User: What is the target, and where does the binder sit?

Expert: It is a putative DksA-type zinc finger protein from Pseudoalteromonas. The site combines a small nonpolar patch on a helix with acidic and polar side chains around it.

User: Here is the target: MLPMAARLNAFKDRLNHELIELQNLLLKQLTDSDTAIEQQLAVHLKSSSNENWVELLEHKVSPHFNELIAKLNRIEAALCQFDIGQFGYCADCEEIIELARLENDPTEQRCASCAKK

And the starting 75-residue minibinder: GRLTDAETDEIVARVIAEYEAQPGGVYDDSAERVFRHFRRALRRGERRDAMRILVRLAGLSDAQREELYRALARQ

Backbone model:
Amino acid sequence: MLPMAARLNAFKDRLNHELIELQNLLLKQLTDSDTAIEQQLAVHLKSSSNENWVELLEHKVSPHFNELIAKLNRIEAALCQFDIGQFGYCADCEEIIELARLENDPTEQRCASCAKK
Amino acid sequence: GRLTDAETDEIVARVIAEYEAQPGGVYDDSAERVFRHFRRALRRGERRDAMRILVRLAGLSDAQREELYRALARQ
């Protein structure tokens, strides 16, 4: 059984890994695009480590990127929750989010009860 | 009701200034991510998410919180 602090570190490590994988997937798809704007965005993003990816891509790329951009936003929101000491607490009711929900998807922002609303 | 870009930028600048005025309020990569997400929540009208972040950024006066709350409620 892992202590709570080690469990939180594991979630954070998983989120950081998923962020890198998603950024690489986005770069590959942007690079492979027939659209000059998307290719130029790929070049720009490759040269930067702290860019506002969501803001740079949102509403500027083809709609088929929308699900990937939404996932990127959810990962960043979860990492932000770590930065402010709120990871694992429901955004609506402030109760602890069920561990099984976080194990399934560490970007969950709401407990089961609030998510059904 | 939605905040303009100028209103959003002004709110974010005020919160950054208050954050940096506090002991330990260093604008590093972690702080940049927090403020990036705060700005995003404001631009999208995601009031609860913006307020959750705001409450955790130490040093805001009750007047500053009230001003931000009124701005968000205009949406």

How are mutations judged?

Expert: Structures and outcomes are all computed, not measured, with each effect drawn from comparing predicted interfaces. Every round mutates the template, the best binder so far. Initially, its second and third helices face the target.

User: What comes of mutating glutamate 32 to tyrosine, arginine 48 to glutamate and arginine 52 to lysine?

Expert: The trio is predicted to impair binding. Binder Arg48 forms a salt bridge with target Asp92, which glutamate may repel, while binder Arg52 hydrogen-bonds to target Gln81 and the Cys90 backbone. The variant cannot be placed reliably, so its contacts are unknown.

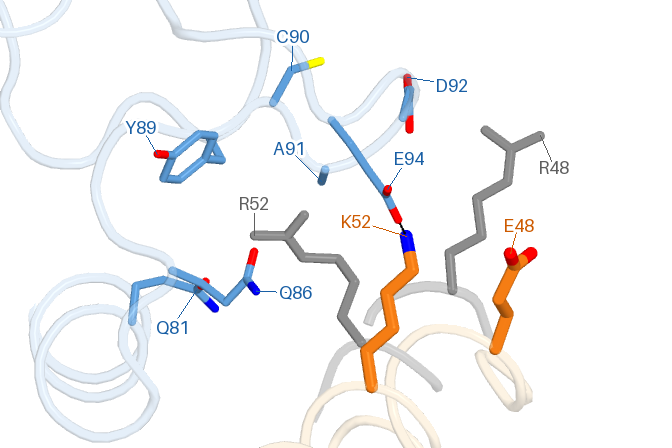
Arginine 52 to lysine and arginine 48 to glutamate, old side chains gray and new orange, with target Gln81, Cys90 and Asp92 in blue. Throughout, dashed lines are the polar contacts of just the one model drawn; a bond that most other predictions lack is treated as absent in the text.

User: And aspartate 29 to tyrosine?

Expert: This design is less likely to bind, by the model. Binder Asp29 only grazes target Asn50, which does little to explain the loss.

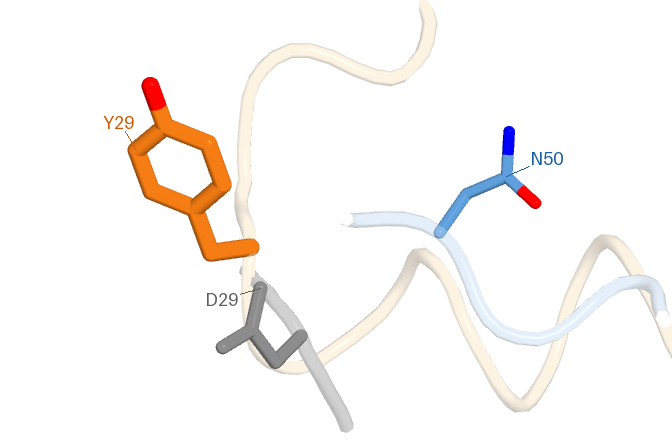
Aspartate 29 to tyrosine, with target Asn50.

User: Arginine 36 to methionine?

Expert: It is expected to reduce affinity. Binder Arg36 lies against target Asn52 and hydrogen-bonds to it. Methionine is also long, but donates no hydrogen bond, a plausible cause.

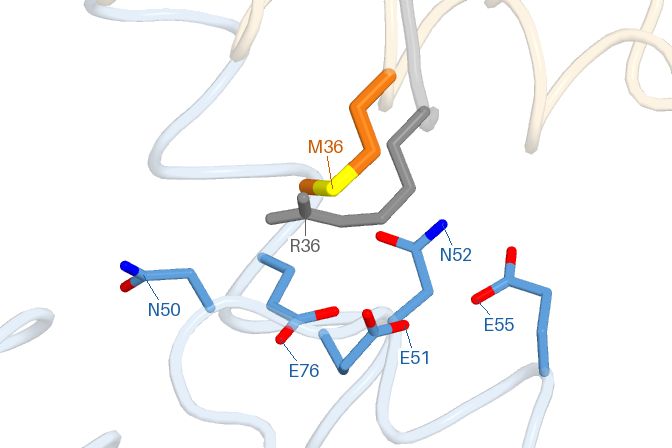
Arginine 36 to methionine, with target Asn52, Glu55 and Glu76.

User: What about tyrosine 27 to alanine, arginine 48 to phenylalanine and alanine 63 to arginine?

Expert: Together they are predicted to impair binding. Binder positions 27 and 63 make no lasting contact before or after. Phenylalanine gives up the bridge to target Asp92, and binder Arg56 loses its hydrogen bond to target Gln86. A new bridge from binder Arg43 to target Glu55 apparently fails to compensate.

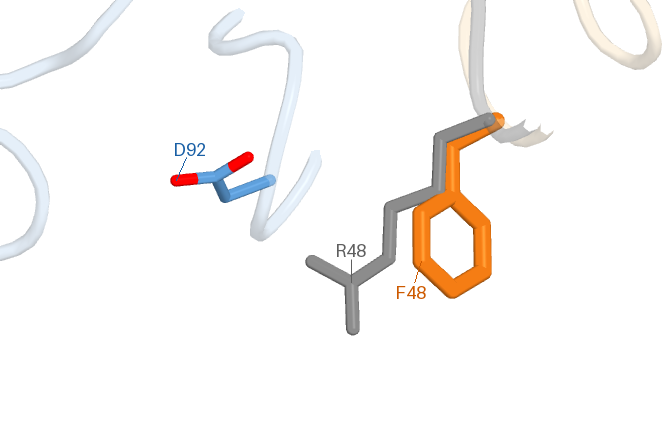
Arginine 48 to phenylalanine, with target Asp92.

User: Arginine 48 to phenylalanine, now with arginine 52 to leucine and arginine 56 to alanine?

Expert: By the model, that binder is far less likely to bind. These nonpolar replacements cannot reproduce the arginines' polar bonds to target Asp92, Gln81 and Gln86, probably loosening the binder's third helix from the site.

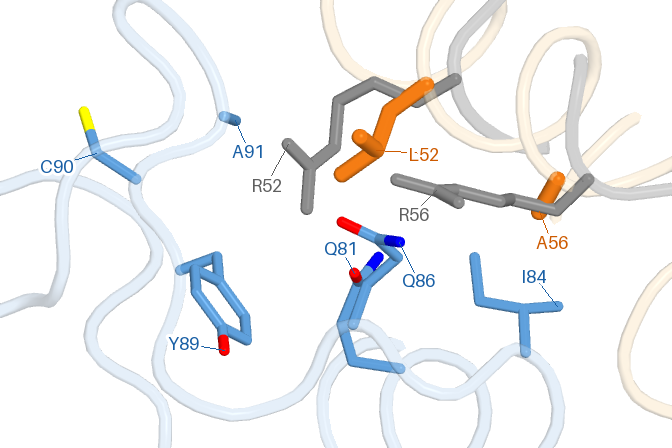
Arginine 52 to leucine and arginine 56 to alanine, with target Gln81, Ile84 and Gln86.

User: How do valine 34 to phenylalanine, histidine 37 to arginine and arginine 47 to threonine fare?

Expert: They are expected to reduce affinity sharply. Binder Val34 nestles against target Cys80, Asp83 and Ile84, and binder His37 against target Ala77 and Cys80. Larger side chains may not fit, though no single mutation is isolated.

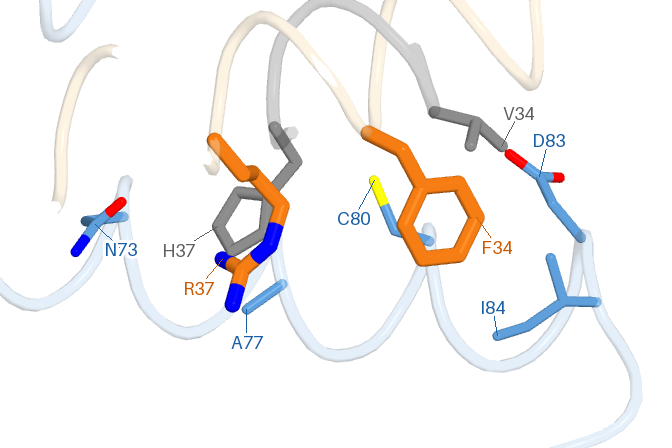
Histidine 37 to arginine and valine 34 to phenylalanine, with target Ala77, Cys80 and Ile84.

User: Arginine 36 to serine?

Expert: This is predicted to impair binding severely. Serine is probably too short to reach target Asn52. Methionine's milder loss suggests that both length and a polar tip matter.

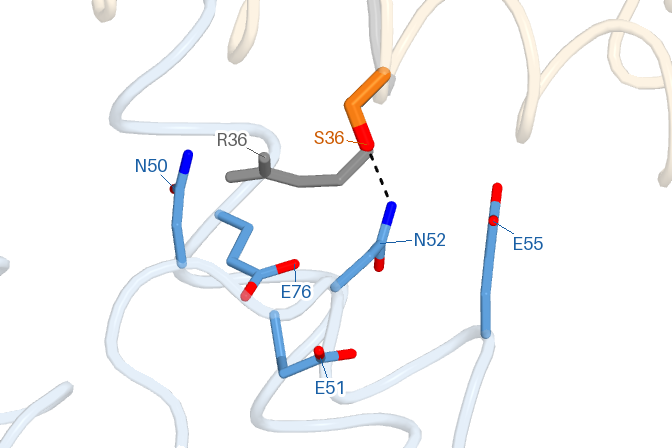
Arginine 36 to serine, with target Asn52 and Glu76.

User: Valine 34 to asparagine?

Expert: The model makes it much less likely to bind. Asparagine is close to valine in size, so the likely problem is burying a polar amide against target Cys80 and Ile84.

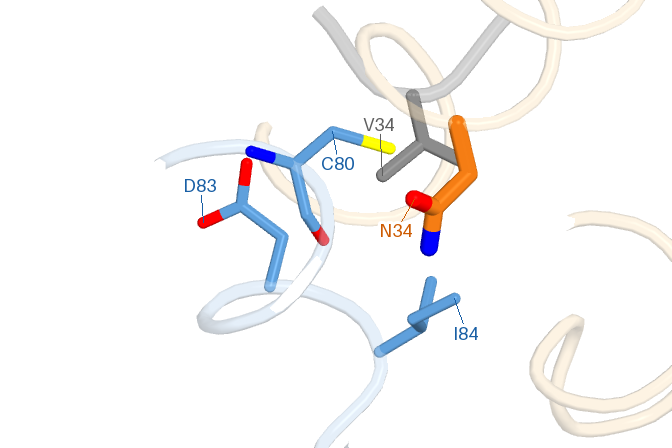
Valine 34 to asparagine, overlaid on the template's pose, with target Cys80, Asp83 and Ile84.

User: Arginine 44 to leucine?

Expert: Predicted binding is about unchanged, so the template stays. The bridge to target Glu58 disappears, as do binder Arg40's bridges to target Glu55 and Glu76. Gains may offset this: binder Arg33 engages target Glu76 and Cys80, and binder Asp29 hydrogen-bonds to target Asn50.

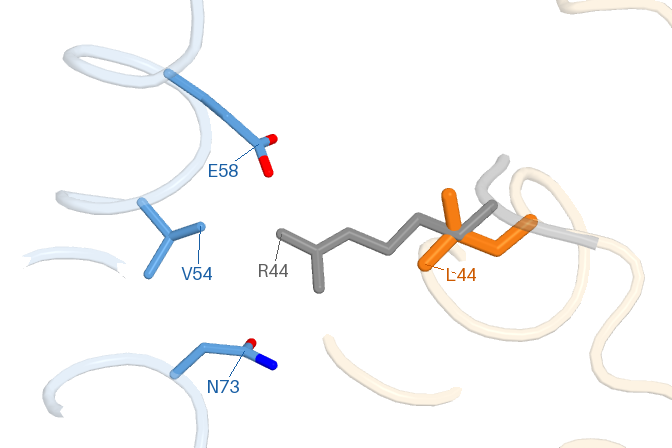
Arginine 44 to leucine, with target Val54, Glu58 and Asn73.

User: What of arginine 33 to leucine, histidine 37 to threonine and aspartate 49 to asparagine?

Expert: This round is expected to reduce affinity greatly. Binder Arg33 rests on target Leu79 and pairs with target Asp83. Leucine cannot supply that charge, and threonine may cover target Ala77 and Cys80 less fully than histidine.

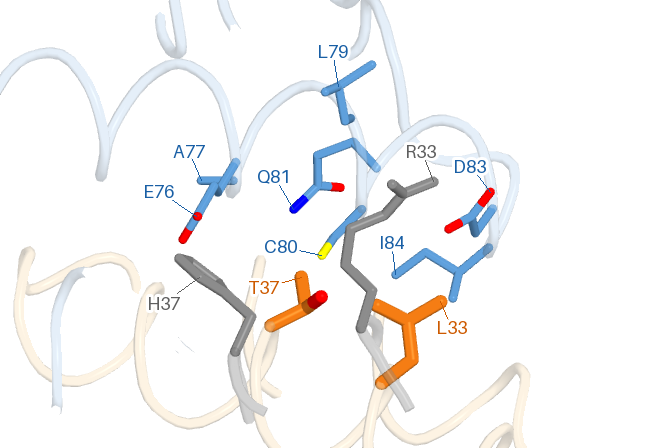
Histidine 37 to threonine and arginine 33 to leucine, with target Ala77, Leu79, Cys80 and Asp83.

User: Arginine 48 to asparagine, arginine 52 to methionine and arginine 56 to tryptophan?

Expert: The result is less likely to bind, by the model. No dependable arrangement emerges, but removing positive charge near target Asp92 and the hydrogen bond to target Gln81 could be responsible.

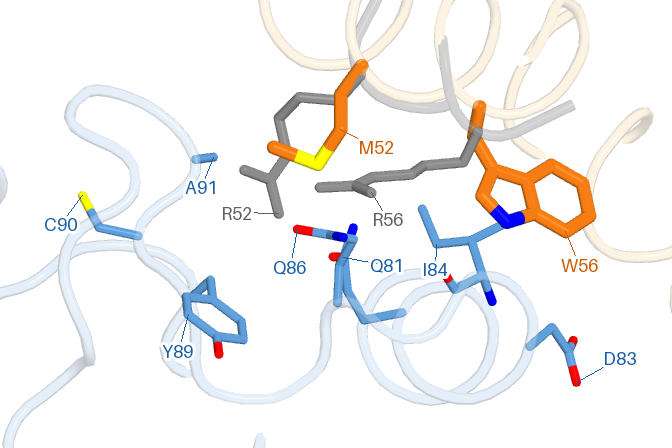
Arginine 52 to methionine and arginine 56 to tryptophan, with target Gln81, Ile84 and Gln86.

User: Serine 30 to asparagine, arginine 36 to leucine and arginine 48 to glutamate?

Expert: These are predicted to impair binding heavily. The original residues make polar bonds to target Asp83, Asn52 and Asp92 respectively, so the damage may be spread across the interface.

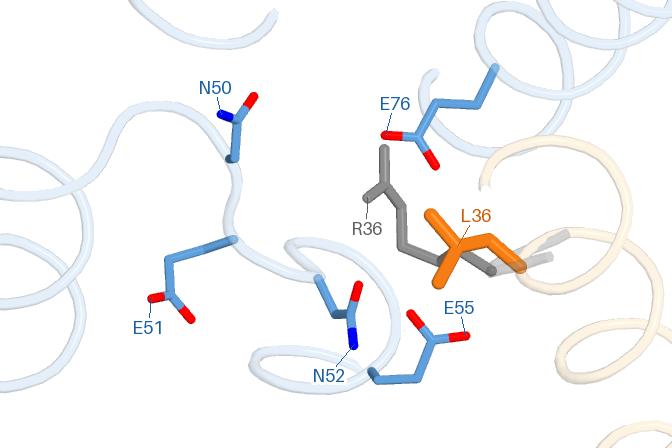
Arginine 36 to leucine, overlaid on the template's pose, with target Asn52 and Glu55.

User: How about aspartate 29 to serine, valine 34 to arginine and histidine 37 to arginine?

Expert: A large reduction in affinity is expected. Although the target has acids nearby, long charged side chains probably suit its nonpolar Ala77, Cys80 and Ile84 poorly.

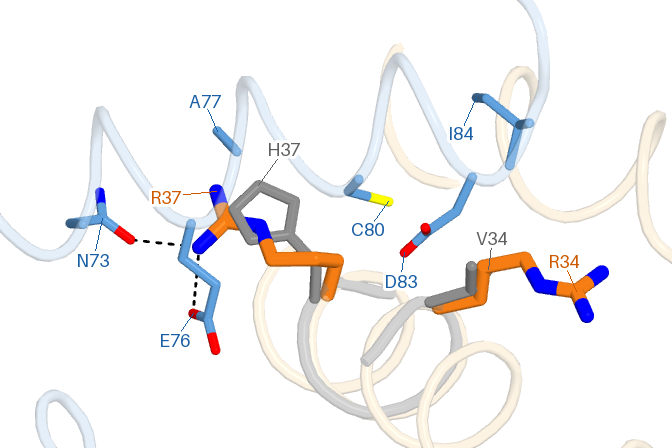
Histidine 37 to arginine and valine 34 to arginine, with target Ala77, Cys80 and Ile84.

User: Aspartate 29 to serine, arginine 48 to aspartate and arginine 52 to isoleucine?

Expert: By the model, binding becomes far less likely. An acid replaces the partner of target Asp92, and isoleucine's side chain cannot hydrogen-bond to target Gln81 or Cys90. Either could contribute.

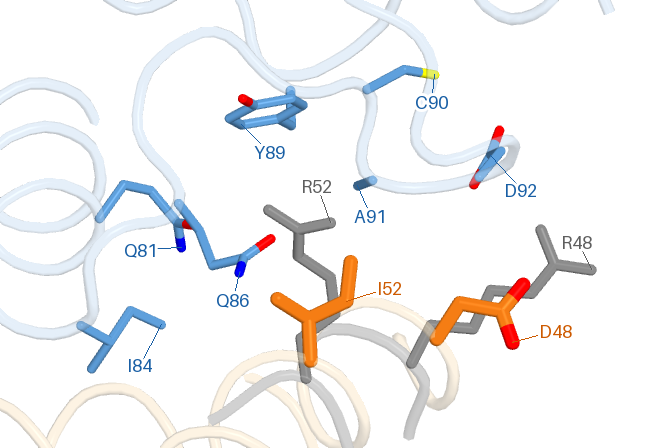
Arginine 52 to isoleucine and arginine 48 to aspartate, with target Gln81, Cys90 and Asp92.

User: Glutamate 32 to arginine?

Expert: This is predicted to improve binding greatly, and the variant becomes the template. Both side chains merely brush target Asn50, while binder Arg33 gains contact with target Cys80. That hardly explains so large a gain; reversing the charge may suit the acidic site at longer range.

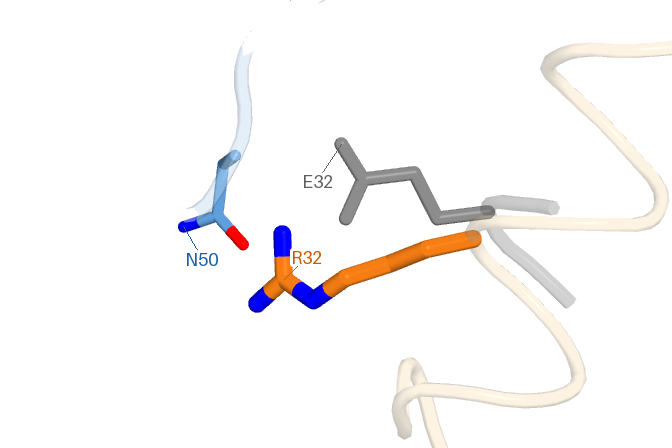
Glutamate 32 to arginine, with target Asn50.

User: On that template, glutamate 46 to tryptophan?

Expert: It is expected to reduce affinity steeply. Binder Glu46 sits in a loop with no persistent target partner, so contacts leave this unexplained.

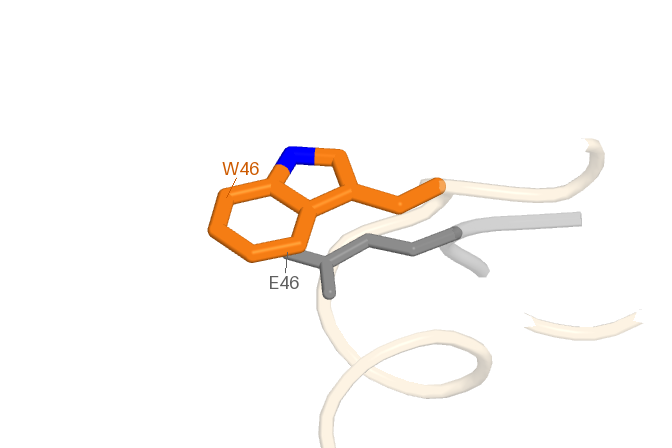
Glutamate 46 to tryptophan, with no target residue near enough to draw.

User: Arginine 32 to threonine, valine 34 to tyrosine and arginine 48 to histidine?

Expert: That combination is far less likely to bind, by the model. It removes the newly favored arginine and the one paired with target Asp92, while tyrosine may crowd target Asp83 and Ile84.

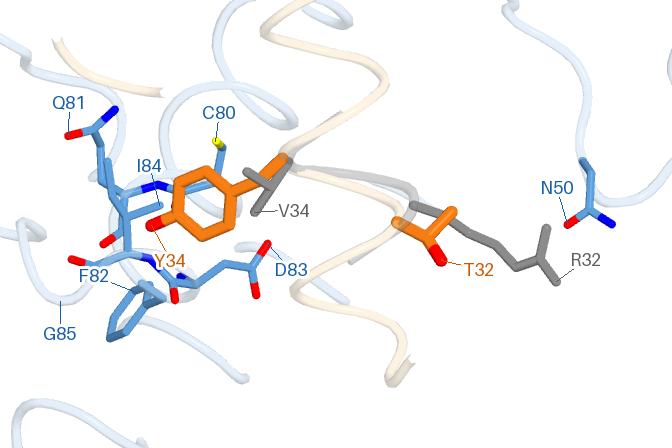
Valine 34 to tyrosine and arginine 32 to threonine, overlaid on the template's pose, with target Asn50, Asp83 and Ile84.

User: Arginine 33 to isoleucine?

Expert: The swap is predicted to impair binding strongly. Arginine lies along target Leu79 and Cys80 while its charged tip bridges to target Asp83. Shorter, uncharged isoleucine presumably cannot do both jobs.

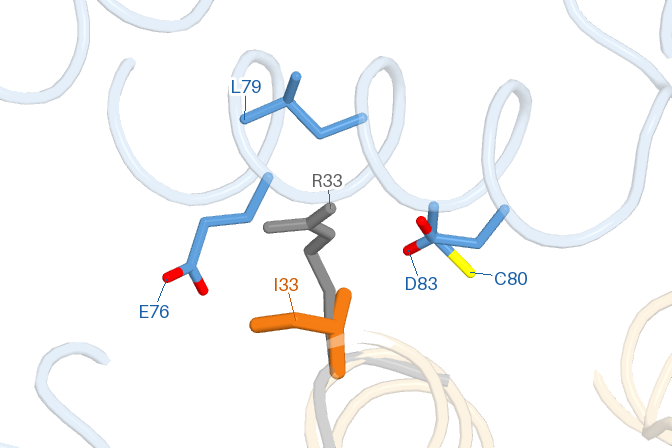
Arginine 33 to isoleucine, overlaid on the template's pose, with target Leu79, Cys80 and Asp83.

User: Histidine 37 to glutamine, arginine 44 to tyrosine and arginine 56 to glycine?

Expert: They are expected to enhance affinity, and all three enter the template. Binder Gln37 keeps histidine's contacts with target Glu76, Ala77 and Cys80 and adds a hydrogen bond to target Asn73. Binder Tyr44 replaces the bridge to target Glu58 with a hydrogen bond, while binder Gly56 only skims target Ile84. Elsewhere, binder Arg32 settles against target Asn50, and binder Arg40 releases target Val54 and Glu55. Glutamine's extra bond may help, but credit belongs to the set.

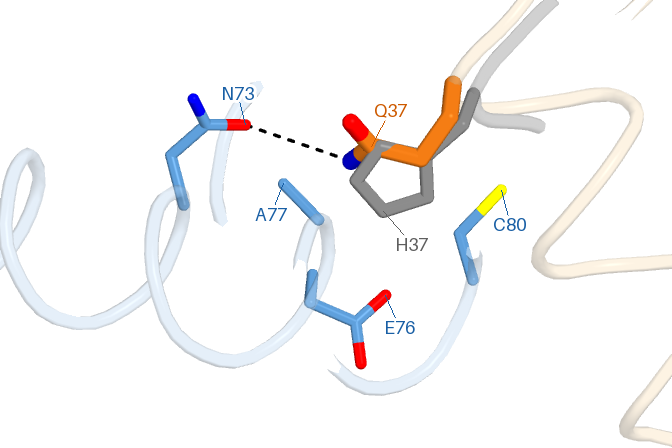
Histidine 37 to glutamine, with target Asn73, Glu76, Ala77 and Cys80.

User: Which design is best overall?

Expert: This latest template, far more likely to bind than the start, by the model. It carries glutamate 32 to arginine, histidine 37 to glutamine, arginine 44 to tyrosine and arginine 56 to glycine, and its interface is predicted with confidence.

Its sequence: GRLTDAETDEIVARVIAEYEAQPGGVYDDSARRVFRQFRRALRYGERRDAMRILVGLAGLSDAQREELYRALARQ

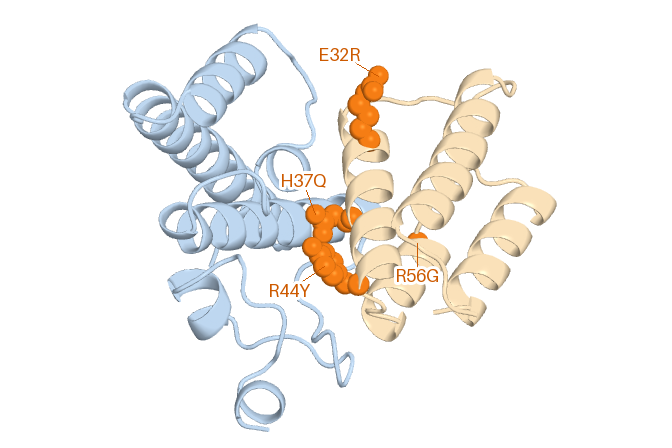
The final complex, target pale blue and binder pale orange, with side chains that differ from the start as orange spheres.

User: So what does this target want from a binder?

Expert: The predictions favor an interface carried by the binder's second helix. At its center, small nonpolar Val34 covers target Cys80 and Ile84, and Gln37 combines close packing with a bond to target Asn73. Binder Ser30 and Arg33 hold target Asp83.

Around that center, arginines are favored: in the final model, binder Arg33 and Arg36 pair with target Glu76, binder Arg39 and Arg43 with target Glu55, and binder Arg40 with target Glu58. Binder position 32 strongly prefers arginine to glutamate. On the third helix, Arg52 bonds to target Gln81. Binder Arg48 is less certain, since every round replacing it loses ground, but none changes it alone and its bridge is absent from the final interface. Binder positions 44 and 56 can do without arginine.

The predictions argue against polar or, less certainly, bulky residues at binder position 34, uncharged replacements at 33 and 36, and aromatic rings at 29 and 46, however peripheral those look.